# Replacements in a minibinder against AMP nucleosidase

A lone tryptophan marks this site on bacterial AMP nucleosidase, sitting on a helix among phenylalanines, small polar residues and a glycine-rich loop. The binder was a miniprotein of 69 residues, built around three helices. All structures and binding effects described here were computed, and none was measured in an experiment.

Target sequence, possibly one domain of the enzyme: MEKIVTIFGGAKCREESEEYGQALRLGRLFAERGYTICTGGYLGVMEGASRGAHERGGRVLGITMNQFKSEPNRFLTEKVASAHFYERLQNLIERSAGFVALRGGAGTVTELSLVWNKLQTKVIEPRPLVLLGDFWRRVVQSFQENLVVSEQDVSLLNFVDTPEEAVRIITERVEGKNV

Starting binder: SRFRYDFDLGEMSEDEKLAIHMAAFVELLQLDPESAEKLLFMYMNGELSEDEVIEAMAEEVEEARRRQQ

This is the structural model for those sequences.
């Protein structure tokens, strides 16, 4: 399996934000371990993760879409331009060995939900899905309080508080069987 | 399995709104995936605000439920 990790997160956060700093650290740490960083290729968390990986000489893959008005960030080393929205979501998910979601809005929640659903239904092989930050504990808790969700479904989610924990979970799951 | 979508989003916290969005998206993806995809594209392309896409997603779930009955 190719060492690709997909990072989801808010597109509008500023360089000074906690999310951007966490994204930057994730990108650096994964690139130092030989992973390709994959994102939607635009701004905010996507840019921070791309920048961190780029600073360490890592490969940075952006899954872009020509219909979007925004320019892709300048830290991409590779682009895959998707013709359709479904194709973009598919490319973000199916190539990846693992996923990290940082704080974001409805778009990030959508991406997280799609990965979670694909893991639940076994449409994709088991891969680590990591939720970074207390924000995600609150969102998922609110979801559980209002809907029937099994304990097994929730066990697919890995809640962590630091970039270092996220990297450890992903790399141990991806590399651990060979060590 | 029938989360009710008859509330005022303006009175809710961010995490409550996003939990509703998560629930609505998951259900709509099963009932009418084409509508789910369309709404997401409109939101990501700037045609809908965050509150608007959350509200529209919930409305489409209710409409899709009616069509299934």

Each mutant was compared with the parent sequence, meaning the best design at that point. Residues named below with numbers up to 50 belong to the binder, and those from 65 onward to the target.

## p.Glu14Leu, p.Asp15Ser, p.Phe25Glu and p.Leu40Gln

In binder helix 1, Glu14 formed a salt bridge with target Arg103, Asp15 lay against Arg138 and Val139, and Phe25 covered Thr110 and Ser113. Leu40, in helix 2, touched Phe85 and Thr110. The mutant was predicted to bind far worse and was dropped. It could not be placed reliably. Losing the salt bridge or making hydrophobic contacts polar might each have contributed.

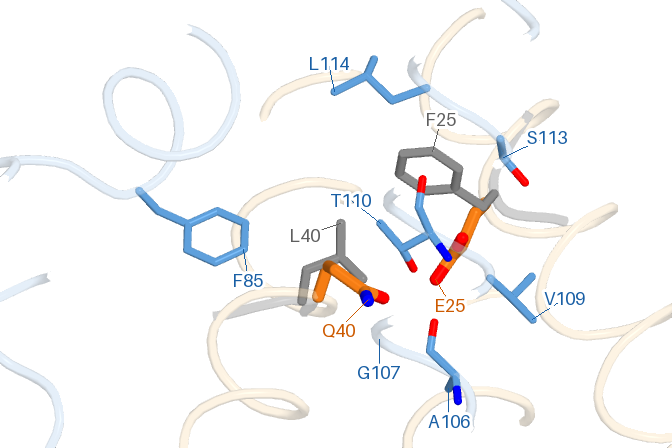
The replacements p.Phe25Glu and p.Leu40Gln are overlaid on the parent's pose near Phe85, Thr110 and Ser113, with old side chains gray, new ones orange and target residues blue. The close-ups each come from a single predicted structure, whose polar contacts are dashed; only those that persist from model to model count as bonds in the text.

## p.Glu50Gln

Glu50, in helix 3, touched target Ala106 and hydrogen-bonded to its backbone. With glutamine, predicted binding was worse, so the parent stayed. Gln50 kept both interactions. Elsewhere, Asp15 gained a salt bridge with Arg138, while Glu14 lost Arg103 and Phe135. A carboxylate may suit this loop's backbone NH groups better than an amide, though the local contacts did not explain the result.

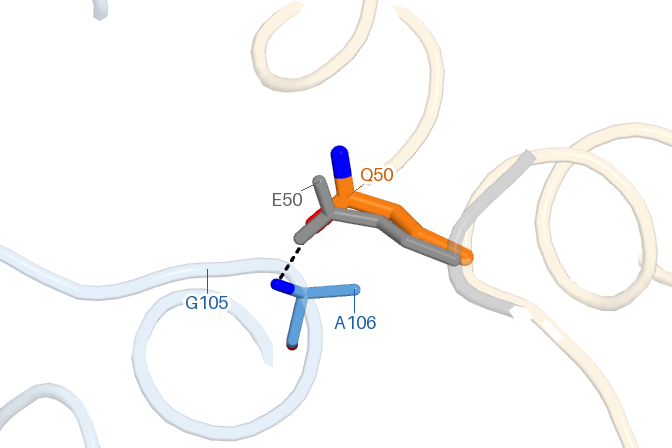
The replacement p.Glu50Gln is shown beside target Gly105 and Ala106.

## p.Glu50Phe

Next, the glutamate bonded to Ala106 became phenylalanine. This mutant was predicted to bind much worse and was discarded. No dependable model of the complex emerged. A bulky ring that cannot accept the hydrogen bond was probably a poor match for exposed backbone.

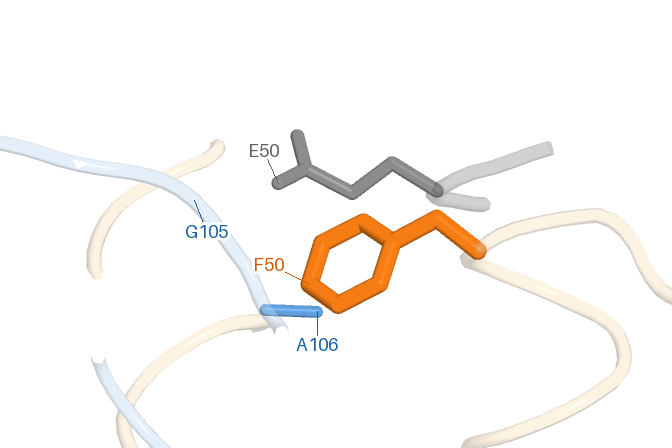
Target Gly105 and Ala106 are drawn with p.Glu50Phe.

## p.Asp15Glu

Asp15 rested against target Arg138 and Val139. Lengthened by one methylene, it gave a mutant predicted to bind better, which became the parent sequence. Glu15 kept those contacts, reached Phe135 and formed a salt bridge with Arg138, although Leu18 left Ala106. The extra reach probably let the acid meet the arginine more comfortably.

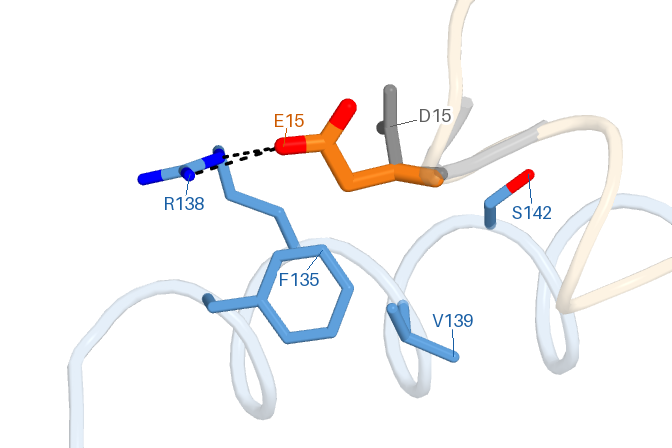
The replacement p.Asp15Glu appears with target Phe135, Arg138 and Val139.

## p.Glu50Asp

This replacement shortened the side chain bonded to the Ala106 backbone while preserving its charge. The mutant was predicted to bind worse, and Glu50 remained. Asp50 only grazed Gly105 and Ala106, without the hydrogen bond. In this setting, the shorter acid apparently fell short of the loop.

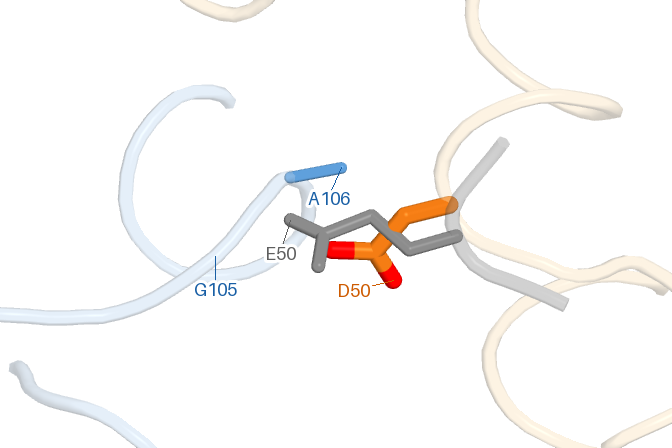
Target Gly105 and Ala106 are shown next to p.Glu50Asp.

## p.Leu29His

Leu29, in helix 1, leaned on target Tyr86. Histidine there was predicted to bind far worse and was not kept. The mutant's position on the target was uncertain, leaving no contacts to explain the drop. The polar ring may have fitted poorly among this parent's side chains.

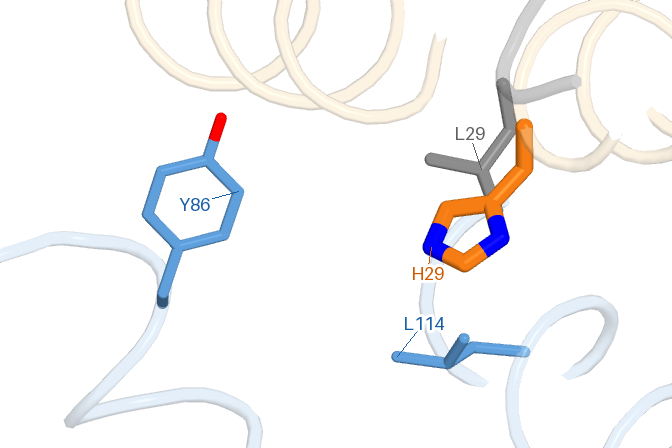
The replacement p.Leu29His is drawn with target Tyr86 and Leu114.

## p.Glu14Lys, p.Glu15Asp, p.Ala23Ser and p.Phe25Leu

Glu14 and Glu15 paired with target Arg103 and Arg138, Ala23 touched Phe143 and Leu147, and Phe25 met Thr110 and Ser113. Predicted binding became far worse, and the set was rejected. There was no trustworthy pose. Lysine facing Arg103 could have been repulsive, and Asp15 undid the earlier gain, but neither effect was isolated here.

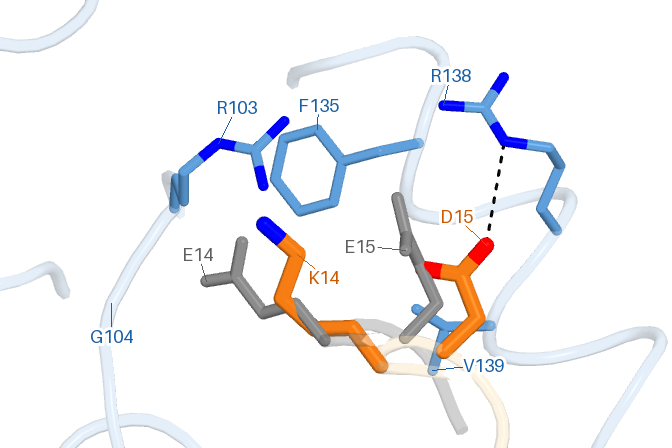
The replacements p.Glu15Asp and p.Glu14Lys are shown near target Arg103, Phe135 and Arg138.

## p.Glu14Asp, p.Phe25Tyr, p.Leu29Met and p.Glu37Ile

Glu14 held target Arg103, Phe25 covered Thr110 and Ser113, and Leu29 touched Tyr86. Glu37, in helix 2, lay along Phe85 and Tyr86 and hydrogen-bonded to the Phe85 backbone. Together, the replacements were predicted to bind much worse, leaving the parent unchanged. The complex could not be modelled with confidence. Isoleucine's inability to make the side-chain hydrogen bond was one possible cause among several.

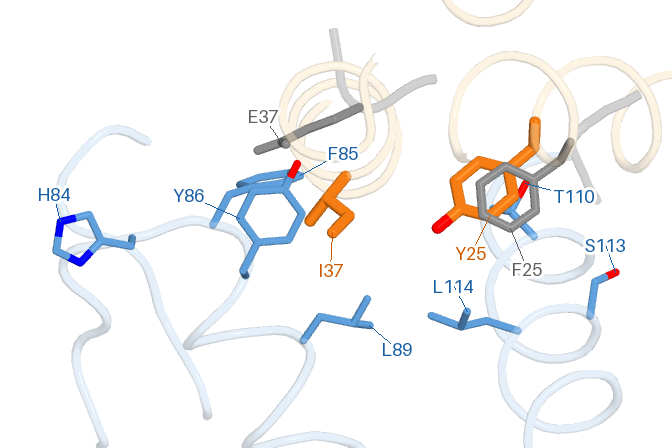
Target Phe85, Tyr86, Thr110 and Ser113 accompany p.Glu37Ile and p.Phe25Tyr.

## p.Met44Phe

Met44, in helix 2, contacted target Phe68 and Phe85. The phenylalanine mutant was predicted to bind better and took over as the parent sequence. Phe44 retained both partners and added Gly107, while Phe25 slipped off Ser113. A rigid, flat ring probably filled this aromatic patch more completely than flexible methionine.

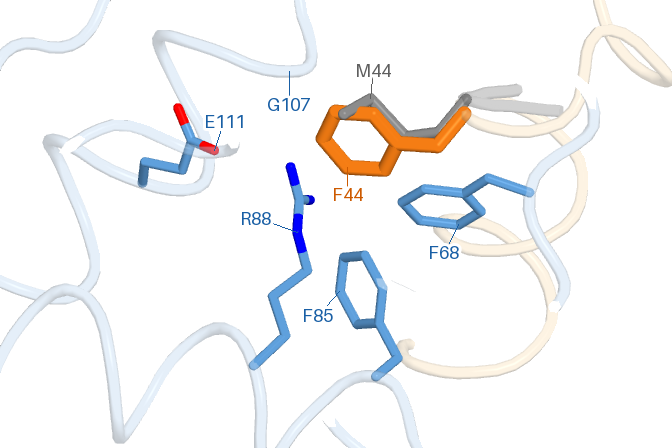
The replacement p.Met44Phe is shown among target Phe68, Phe85 and Gly107.

## p.Ala36Val

Ala36, in helix 2, just brushed target Tyr86. Valine was predicted to bind worse and was set aside. It made no lasting target contact. The backbones of Pro33 and Glu37 lost hydrogen bonds to Tyr86, and Asn45 lost its packing against Lys69, although Phe25 gained Ser113 and Leu114. The branched side chain, less suited to helices than alanine, may have nudged helix 2 out of position.

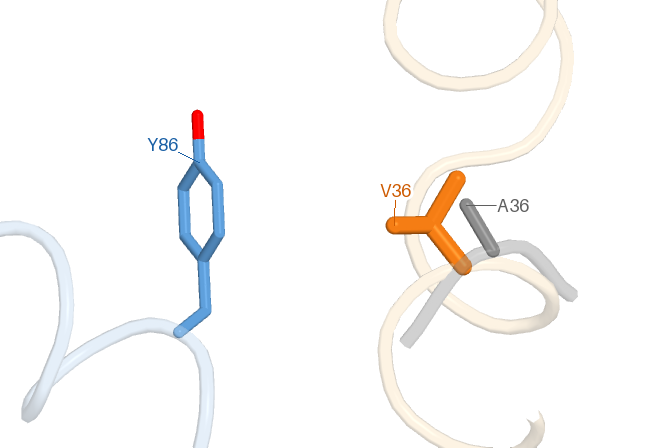
Target Tyr86 is drawn beside p.Ala36Val.

## p.Ala19Val, p.Glu37Ile, p.Phe41Met and p.Asn45Trp

Ala19 sat against target Ser142 and Phe143. Along helix 2, Glu37 hydrogen-bonded to Phe85 and Tyr86, Phe41 touched Met65, Gln67 and Phe68, and Asn45 bonded to the Lys69 backbone. The combination was predicted to bind far worse and went no further. Its placement was unresolved. Lost hydrogen bonds, a missing aromatic ring and crowding were all plausible causes.

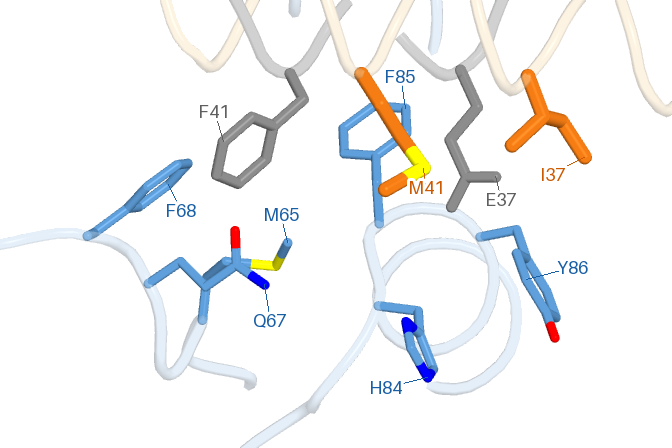
The replacements p.Glu37Ile and p.Phe41Met appear with target Met65, Gln67, Phe68, Phe85 and Tyr86.

## p.Glu15Gln

Glu15 touched target Phe135 and Val139 and formed a salt bridge with Arg138. The neutral mutant was predicted to bind worse, so glutamate stayed. Gln15 touched the same residues without the salt bridge, and Asn45 lost its packing against Lys69. Taken with the aspartate comparison, this suggested that both charge and length mattered.

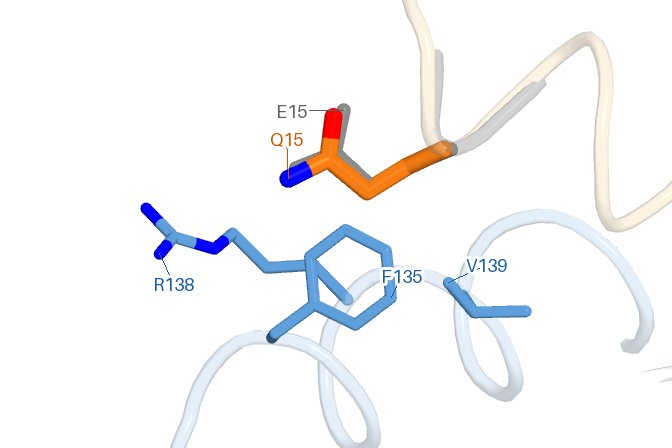
The replacement p.Glu15Gln is shown against target Phe135, Arg138 and Val139.

## p.Glu15Gln, p.Ala19Leu, p.Phe25Met and p.Phe41Leu

Glu15 paired with target Arg138, Ala19 met Ser142 and Phe143, Phe25 touched Thr110, and Phe41 lay against Met65, Gln67 and Phe68. A much worse binding prediction ruled this mutant out. It yielded no credible arrangement on the target. Gln15 had already been unfavorable alone, and crowding at position 19 or the loss of aromatic rings may have added to that.

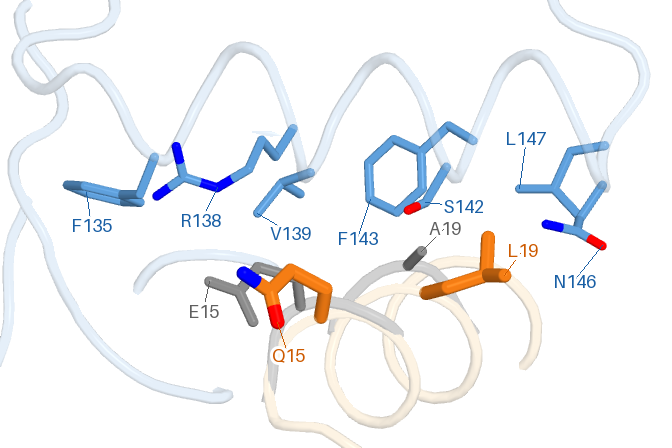
Target Arg138, Val139, Ser142 and Phe143 are drawn with p.Ala19Leu and p.Glu15Gln.

## p.Ala23Ile

Ala23, in helix 1, touched target Phe143 and Leu147. With isoleucine, the mutant was predicted to bind about as well as the parent, which was retained. Ile23 met the same residues. There seemed to be room for a larger hydrophobic group but little to gain from it.

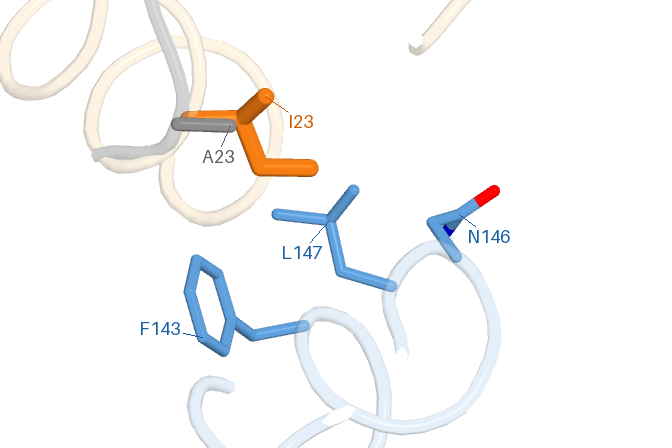
The replacement p.Ala23Ile is shown near target Phe143 and Leu147.

## p.Arg4Asn, p.Met22His, p.Val26Leu and p.Leu40Met

Arg4, in a loop, had no persistent target contact. Met22 touched target Val109, Trp116 and Phe143, Val26 skimmed Ser113 and Asn117, and Leu40 met Phe85 and Thr110. This mutant was predicted to bind better, and all its replacements passed into the parent sequence.

His22 hydrogen-bonded to Ser113 and lay against Trp116, Phe143 and Leu147. Leu26 made fuller contact with Ser113 and Asn117, Met40 kept leucine's partners, and Asn4 stayed out of the interface. Elsewhere, the Glu15 backbone bonded to Ser142, Ala19 reached Leu147 and Tyr43 reached Gly107, while contacts from Glu15 to Phe135, Ala19 to Ser142 and Ala23 to Phe143 disappeared. A polar ring between a serine and aromatic residues, and a longer side chain at position 26, both made chemical sense, but no replacement could be credited individually.

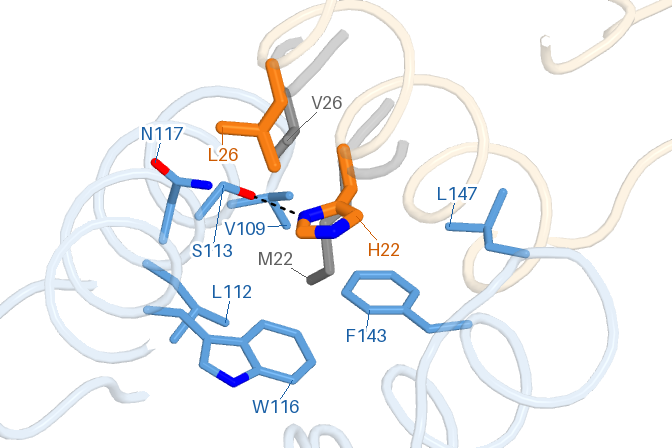
The replacements p.Met22His and p.Val26Leu appear with target Ser113, Trp116, Asn117 and Phe143.

## p.Leu29His in the updated parent

Leu29 still leaned on target Tyr86 when histidine was tried again. Predicted binding was essentially unchanged, and leucine was kept. His29 hydrogen-bonded to Tyr86 and touched Leu114, and the Pro33 backbone also bonded to Tyr86. These additions brought no net benefit, perhaps because burying a polar ring has a cost. The contrast with the earlier large drop suggested that tolerance depended on the surrounding binder residues.

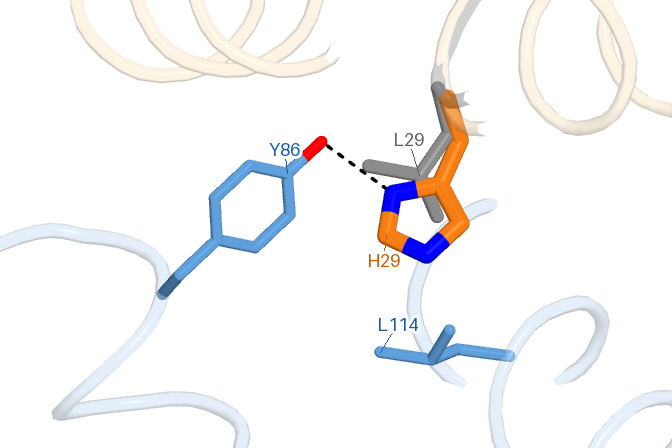
Target Tyr86 and Leu114 are shown with p.Leu29His.

## p.Glu50Asp in the updated parent

Glu50 now touched target Gly105 as well as Ala106, still bonding to the latter's backbone. The aspartate mutant was predicted to bind about equally well and did not displace the parent. This time Asp50 kept the hydrogen bond, though it lost Gly105, and the Pro33 and Glu37 backbones gained bonds to Tyr86. The shorter acid appeared adequate when it could reach the loop.

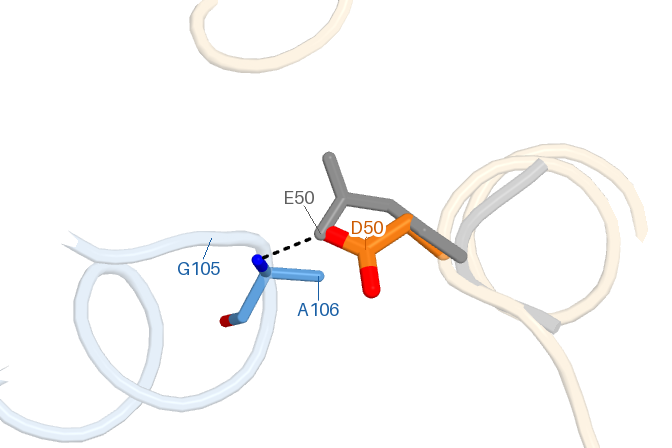
The replacement p.Glu50Asp is drawn beside target Gly105 and Ala106.

## The resulting design

The best design carried p.Arg4Asn, p.Asp15Glu, p.Met22His, p.Val26Leu, p.Leu40Met and p.Met44Phe. It was predicted to bind far better than the starting binder, with a confidently modelled interface.

Final binder: SRFNYDFDLGEMSEEEKLAIHHAAFLELLQLDPESAEKLMFMYFNGELSEDEVIEAMAEEVEEARRRQQ

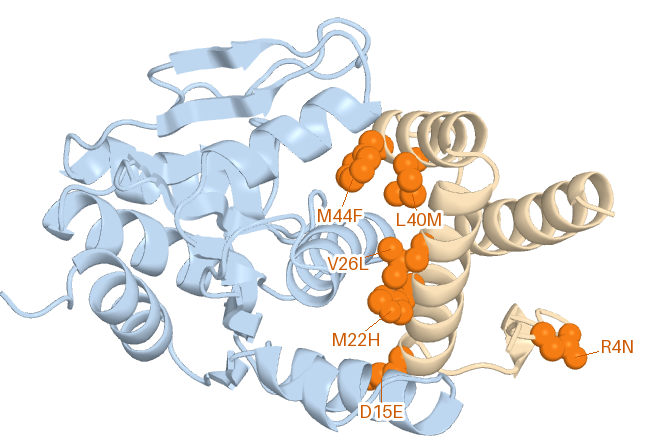
The whole final complex shows the target in pale blue, the binder in pale orange and side chains that differ from the start as orange spheres.

## What the predictions favored at this site

On binder helix 1, the predictions favored long acidic side chains facing the target's arginines: Glu15 for Arg138 and, less directly tested, Glu14 for Arg103. Leu18, Ala19 and Ala23 covered the hydrophobic surface of Val109, Phe135, Val139, Phe143 and Leu147. His21, never varied, hydrogen-bonded to Ala106 and Thr110. His22 and Leu26 suited the mixed surface around Ser113, Trp116 and Asn117, though they were only tested within a group.

On helix 2, an aromatic ring was favored at position 44, against target Phe68 and Phe85, with Phe41 and Met40 alongside and a small residue at position 36. On helix 3, position 50 did best with an acid that reached the Ala106 backbone, most dependably glutamate.

The predictions argued against neutralizing positions 15 or 50, placing a bulky ring at 50, or putting valine at 36. Every mutant that replaced Glu14, Phe25, Glu37 or Phe41 was predicted to bind far worse, but each carried other changes, so keeping those residues was a precaution rather than a demonstrated requirement.